Engineer: What is the target, and where does the binder sit?

Analyst: It is a glutathione peroxidase from Microvirga, possibly just one domain of it. The binder is a nanobody, modelled against a patch of strands and loops that mixes charged and hydrophobic side chains. All structures and effects on binding here are computed predictions, and none is measured.

Engineer: The target sequence is MTDTLPDRLSSNPDSPFYNEELLAKGVGIRFNGTEKTNVDEYCVSEGWVRVTAGNAKDRFGNPMTIKLKGKVEPYLQTKA

The starting nanobody is EVQLQESGGGLVQAGGSLRLSCAASGRTSSIYYMGWFRQAPGKEREFVAEISWSGGSTYYADSVKGRFTISRDNAKNTVYLQMNSLKPEDTAVYYCAAELTDYVEWSYWGQGTQVTVSS

In silico complex, binder last:
């Protein structure tokens, strides 16, 4: 059982980067030095996060997402 | 690769109008959709409007529906956002974005243009 976060992690169950066990522990993201919420997927080595864009739906009825490039620092959220 | 350049931002009084432009260059033949997003300081970037490149289908966020109109000029590789009845809450940096046919995702962005709506 590993508590280290991978280079890439997705909350989409259909993604090869999905990991339910890690997601259940709570994953936080710092993006360009600032806490970023509503991150659907990240990649540290390629330097991007995928986030939702408000309440909009895309053309397929899924929550609309956008990909932002920058410095990605994922971390596990631990209980106090 | 696609490069996007926004223009037309500025300071306007509430109730006023502005028209933003976004010129695309590079792999423009691969453009699938163009759109506008906005981000106020300390807030997440939010969707504003989108238009399909070949069909001209449009879609708007509820907060701007009826006030903003997206349009395109494919000969100039340019998309426009006509913003009417502006409110102080519309104050933000407005970003042009593109989706390409070989990667359907909002991942190409301009530098942004500031829109400030004073009361």
């Amino acid at each position: 059982m590993t508590d280290t976060l991978p280079d890439r992690l997705s909350s989409n169950p259909d993604s090869p980067f999905y990991n339910e066990e890690l997601l259940a522990k709570g994953v936080g993201i710092r993006f360009n030095g600032t806490e970023k919420t509503n991150v659907d997927e990240y990649c540290v080595s390629e330097g991007w996060v995928r986030v939702t864009a408000g309440n909009a739906k895309d053309r397929f009825g899924n929550p609309m997402t956008i990909k932002l490039k920058g410095k990605v620092e994922p971390y596990l959220q631990t209980k106090a | 690769e696609v490069q996007l350049q926004e223009s037309g931002g500025g300071l306007v009084q509430a109730g006023g109008s502005l028209r933003l432009s976004c010129a695309a260059s590079g792999r423009t033949s691969s453009i699938y959709y163009m759109g506008w997003f906005r981000q106020a300081p300390g807030k997440e970037r939010e969707f504003v409007a989108e238009i399909s490149w070949s069909g001209g289908s449009t879609y708007y966020a509820d907060s701007v529906k009826g006030r903003f109109t997206i349009s395109r000029d494919n000969a100039k590789n340019t998309v426009y956002l006509q913003m009417n009845s502006l409110k102080p809450e519309d104050t933000a940096v407005y970003y042009c974005a593109a989706e390409l046919t070989d990667y359907v995702e909002w991942s190409y962005w301009g530098q942004g243009t500031q829109v400030t709506v004073s009361s």

Analyst: Numbering runs sequentially along each chain, with no antibody scheme. Each variant is compared with the parent, meaning the best design so far.

Engineer: Take E99L with W106F, both in CDR3. E99 forms a salt bridge with target R59, while W106 rests on target M64 and I66 and makes a backbone hydrogen bond with target K67. Is the variant predicted to bind better or worse?

Analyst: Far worse, with no reliable placement on the target. Leucine cannot pair with arginine, and phenylalanine offers less surface than tryptophan, so either change could be responsible.

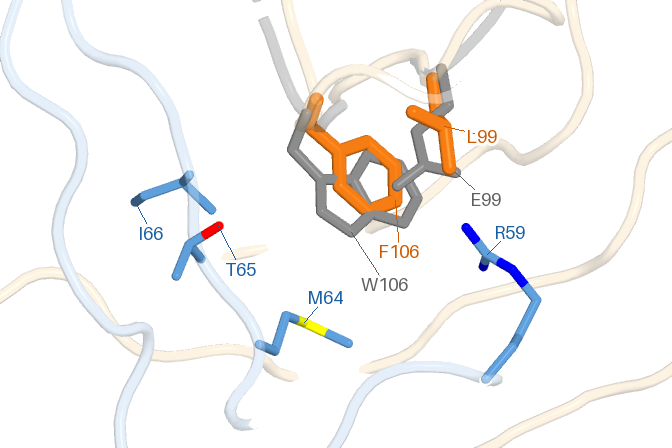
E99L and W106F laid onto the parent's pose near target R59, M64, T65 and I66, with old side chains gray, new ones orange and target residues blue. Here and below, any dashes link polar atoms that lie close in one sampled model; some don't hold up in repeat predictions, and the text doesn't count them.

Engineer: What about Y33D with S107G? Y33 in CDR1 lies against target R59, and S107 in CDR3 against target K67. Stronger or weaker?

Analyst: Much weaker in the prediction, which finds no convincing pose. Aspartate might seem a natural partner for arginine, but it gives up the ring's broad face. This pair alone cannot show which change is at fault.

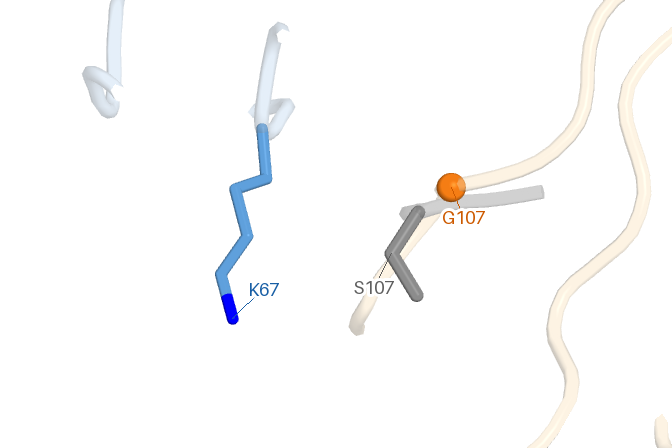
S107G beside target K67.

Engineer: Y32N in CDR1 comes with V104I in CDR3. Both original residues only graze target R59. Does the variant bind more or less avidly?

Analyst: About as avidly, by prediction, so the parent stays. N32 has no lasting contact, and I104 just brushes target R59 and F60. Both positions seem peripheral in this pose.

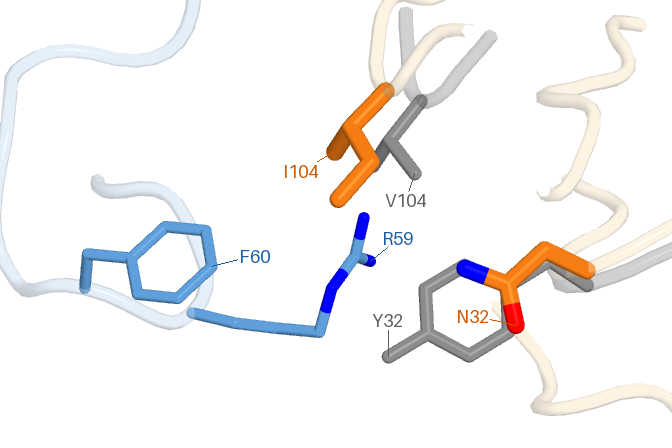
Y32N and V104I near target R59 and F60.

Engineer: Would S107G alone, removing the serine that lies against target K67, tighten or loosen the grip?

Analyst: Neither, the prediction suggests. G107 skims target K67 and K69, and binder E44 comes against target N38. The serine looks dispensable, which points to Y33D as the likely problem in the earlier pair.

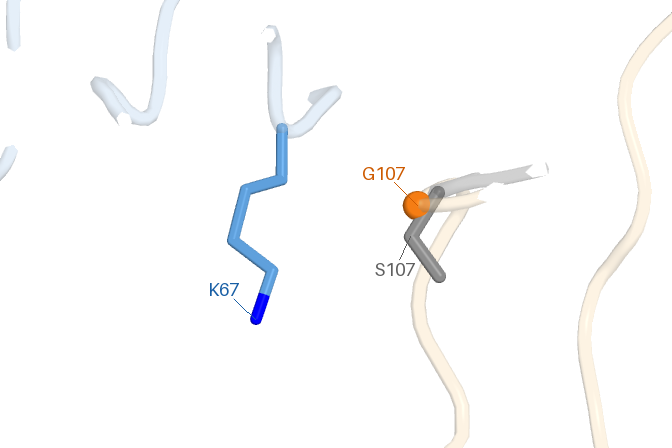
S107G on its own beside target K67.

Engineer: E105 in CDR3 forms salt bridges with target R50 and K67 and also leans on that lysine. Is E105G favourable?

Analyst: No, it is predicted to be unfavourable. Glycine keeps no stable contact, and binder F37 leaves target A53. Binder Y103 picks up a hydrogen bond to target R50, but that apparently cannot replace an acid seated between positive charges.

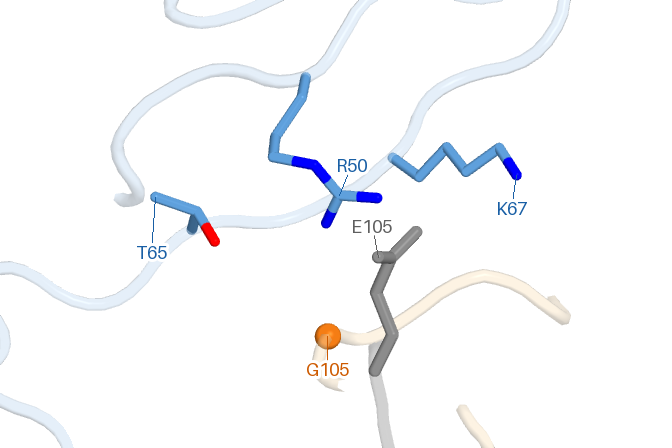
E105G near target R50, T65 and K67.

Engineer: Y33Q replaces the ring lying against target R59 with an amide. Better or worse than the parent?

Analyst: Worse, as modelled. Q33 hardly reaches the arginine, and although binder Y32 moves against it, binder E50 loses its salt bridge there. The tyrosine probably both supports target R59 and positions it for other partners.

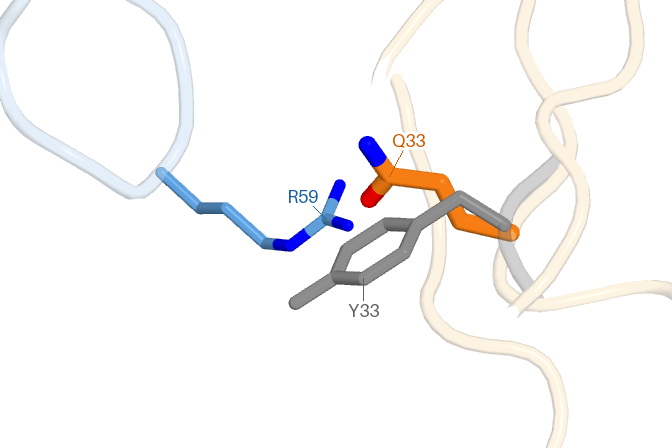
Y33Q beside target R59.

Engineer: Now Y59K with Y103Q. The binder's Y59, in CDR2, grazes target K57, and Y103 in CDR3 hydrogen bonds to target K67. Stronger or weaker?

Analyst: Predicted stronger, so this becomes the parent. Binder K59 hydrogen bonds to the backbone of target K57, while Q103 has no persistent contact. In the framework, E44 gains a salt bridge with target K36, and F47 a backbone hydrogen bond with target A53. Meanwhile, binder W106 loses its contact with target M64 and its backbone bond to target K67, and binder S107 leaves that lysine. The nanobody seems to settle differently, and neither change can be credited alone.

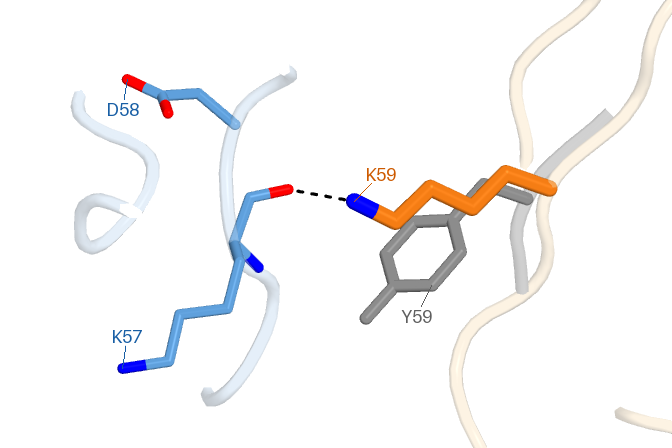
Y59K near target K57 and D58.

Engineer: On that parent, E99Y replaces the glutamate paired with target R59. More avid or less?

Analyst: Less avid, according to the prediction. Y99 makes only glancing contact with the arginine. Binder W106 and S107 recover their earlier contacts, but binder E50, F47 and V104 lose interactions with target R59, A53 and F60, respectively. A bulky ring seems poorly suited to meeting the arginine from here.

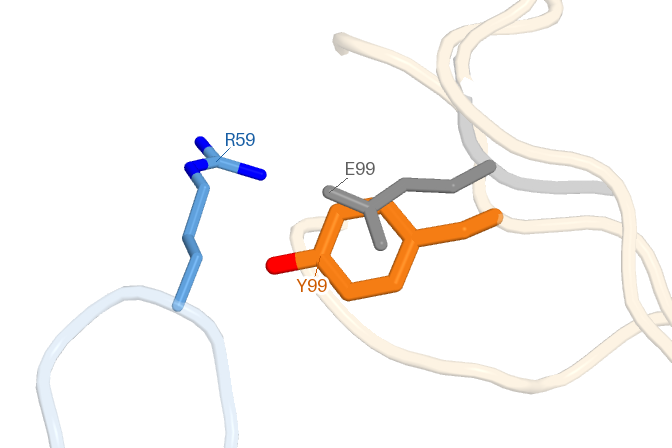
E99Y beside target R59.

Engineer: Binder K59 hydrogen bonds to the backbone of target K57. Would K59N tighten or loosen the hold?

Analyst: Neither, in the model, and the lysine stays. Asparagine only brushes target K57, so neither that hydrogen bond nor the positive charge appears essential.

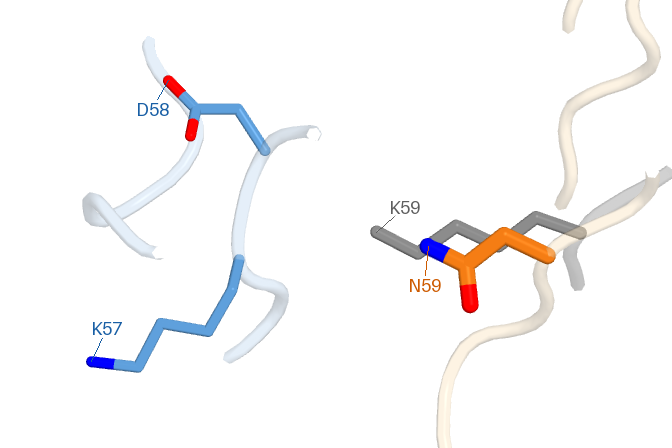
K59N near target K57 and D58.

Engineer: Y33H puts a different ring where tyrosine meets target R59. Is that favourable?

Analyst: It is computed to be unfavourable. H33 scarcely contacts the arginine. Binder Y32 and the Q103 backbone engage it, and binder V104 reaches target D58, but the E50 salt bridge to target R59 and the F47 backbone bond to target A53 disappear. As with glutamine, a smaller, more polar side chain seems unable to supply tyrosine's broad surface.

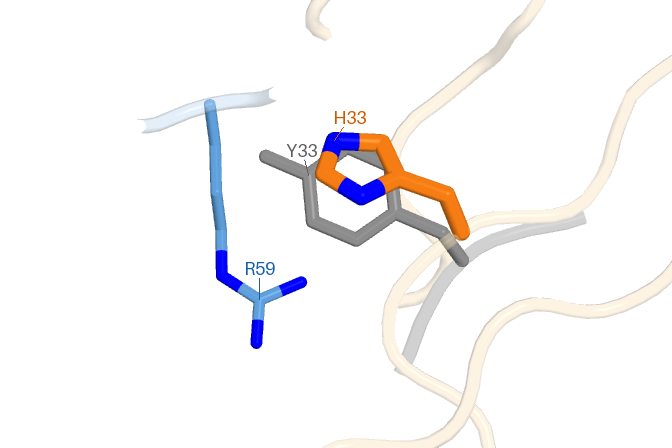
Y33H beside target R59.

Engineer: Consider K59Y with E99A. Binder K59 bonds to the target K57 backbone, and E99 pairs with target R59. Better or worse?

Analyst: Far worse, by prediction. Binder Y59 keeps the backbone bond and lies against target D58 and R59, and binder E50 and S57 make new contacts with that arginine. However, A99 holds nothing steadily, binder E44 loses target K36, and binder F47 loses target A53 and A56. Since the starting design tolerates tyrosine at 59, I suspect the alanine, though it is not isolated here.

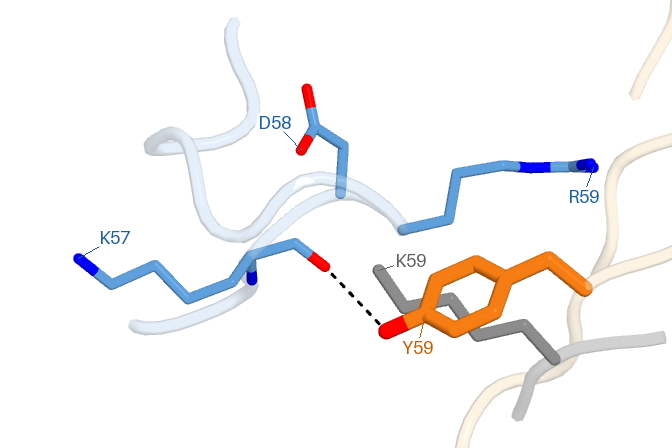
K59Y near target K57, D58 and R59.

Engineer: E99Q comes with S107D. E99 has its salt bridge to target R59, and S107 has no regular contact in this parent. Stronger or weaker?

Analyst: Stronger in the prediction, and both changes carry forward. Q99 hydrogen bonds to target R59, D107 stays free of the target, and binder V104 meets target D58. Salt bridges from binder E50 to target R59 and from binder E105 to target K67 are lost. Position 99 apparently can do without a charge if it keeps a polar group of similar reach. The contacts do not explain the gain or say which change supplies it.

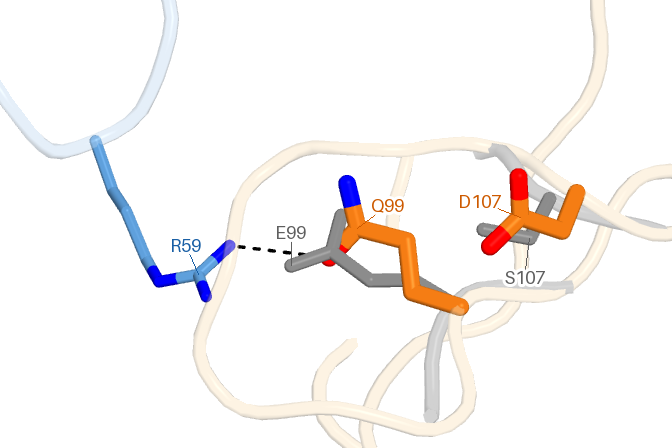
E99Q and S107D, with target R59.

Engineer: Now K59R with Q99W. In this parent, binder K59 hydrogen bonds to the backbone of target K57 and D58, and Q99 to target R59. More or less avid?

Analyst: The prediction is less avid. The binder's new arginine bonds to the target K57 backbone and rests against target D58 and R59, which W99 only grazes. Binder E105 regains target K67, but binder F47 loses its bond to target A53, and binder V104 leaves target D58 and F60. The resemblance to E99Y suggests bulk at 99 is the trouble, though K59R may contribute.

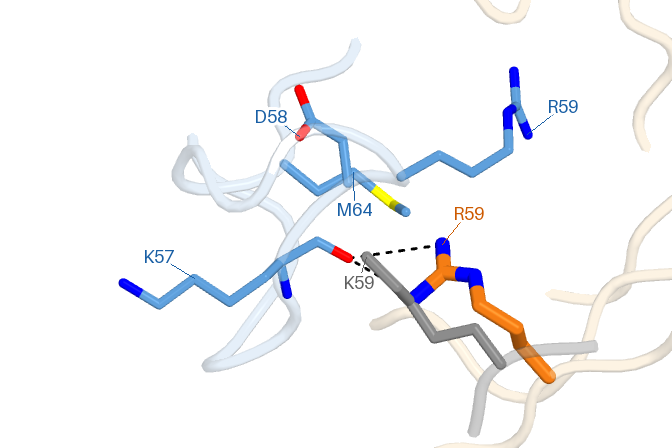
K59R near target K57, D58, R59 and M64.

Engineer: W106 now rests on target M64. Would W106L tighten or loosen the grip?

Analyst: Loosen it greatly, as predicted, leaving no credible pose. Hydrophobicity alone seems insufficient. The large indole may be needed to cover the methionine or to support the shape of CDR3, which would also fit the earlier variant containing W106F.

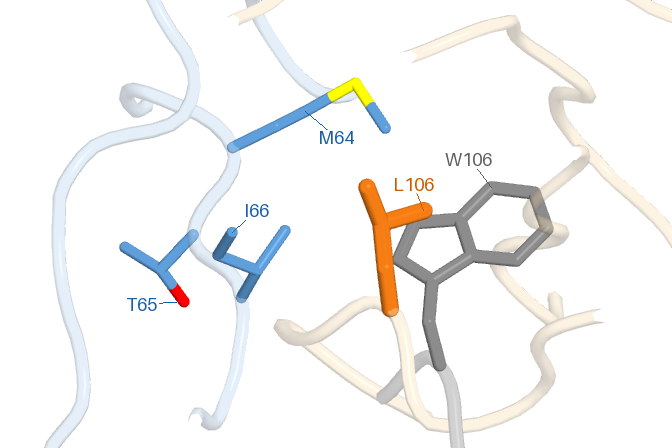
W106L near target M64, T65 and I66.

Engineer: Is Q99K together with W106L favourable? They replace the residues that bond to target R59 and cover target M64.

Analyst: No, the prediction is strongly unfavourable, again without a dependable pose. Lysine could repel target R59, but W106L does this much by itself, so the lysine's effect is hidden.

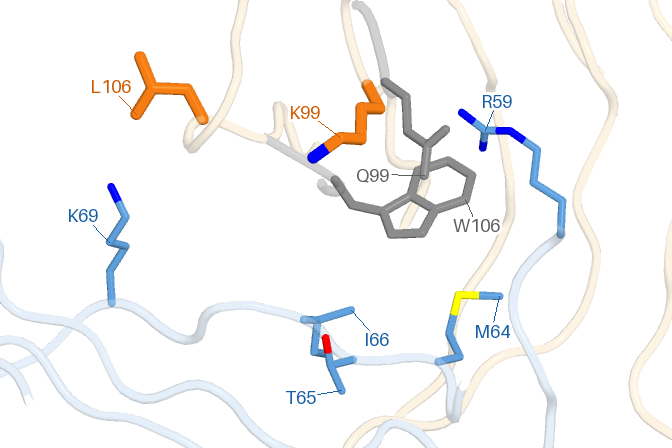
Q99K and W106L laid onto the parent's pose near target R59, M64, T65, I66 and K69.

Engineer: K59I puts a branched hydrophobic residue where the binder's lysine bonds to the backbone of target K57 and D58. Better or worse?

Analyst: Better, in the prediction, and it is kept. Binder I59 gives up those bonds and sits against target R59. Binder Y33 gains a hydrogen bond to that arginine, and binder E105 restores its salt bridge with target K67. Isoleucine plausibly cushions the arginine's nonpolar stem while removing a nearby positive charge.

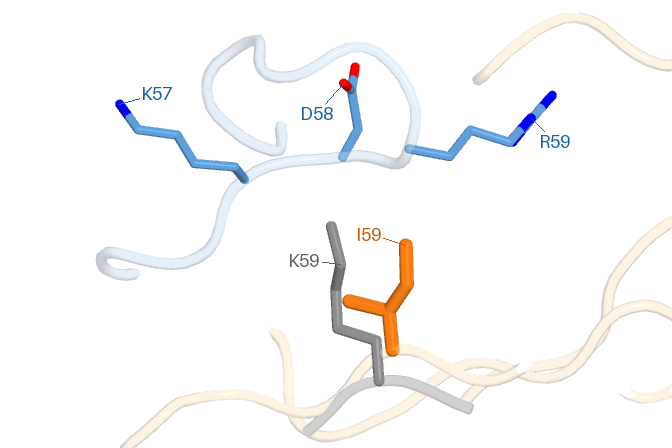
K59I near target K57, D58 and R59.

Engineer: Which design comes out best overall?

Analyst: That one, carrying Y59I, E99Q, Y103Q and S107D relative to the start. It is predicted to bind far better than the starting nanobody, with moderate confidence in the interface.

Its sequence is EVQLQESGGGLVQAGGSLRLSCAASGRTSSIYYMGWFRQAPGKEREFVAEISWSGGSTIYADSVKGRFTISRDNAKNTVYLQMNSLKPEDTAVYYCAAQLTDQVEWDYWGQGTQVTVSS

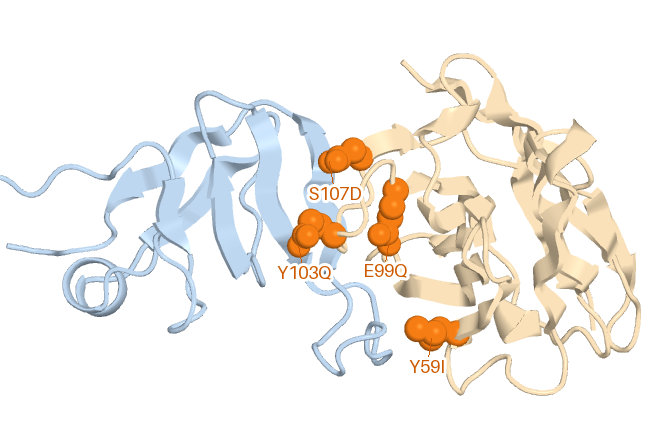
The whole final complex, with the target pale blue, the binder pale orange and the side chains that differ from the start as orange spheres.

Engineer: So what does this target want from a binder?

Analyst: The predictions favor surrounding target R59 with complementary binder groups: tyrosine at 33, isoleucine at 59, a hydrogen-bonding side chain such as glutamine at 99, and the backbone of D102. They also favor glutamate at binder 105, facing target R50 and K67, and tryptophan at binder 106, over target M64.

The framework contributes too, though its residues are never varied here. Binder F37, R45, F47 and W109 cover the hydrophobic patch of target A53, A56, M64 and I66, while binder E44 pairs with target K36.

Binder positions 32, 104 and 107 appear more tolerant of the changes tried. The predictions argue against shrinking Y33 or W106, stripping the side chain from E105, or putting a bulky or nonpolar residue at 99, although much of the evidence at 99 comes from paired changes.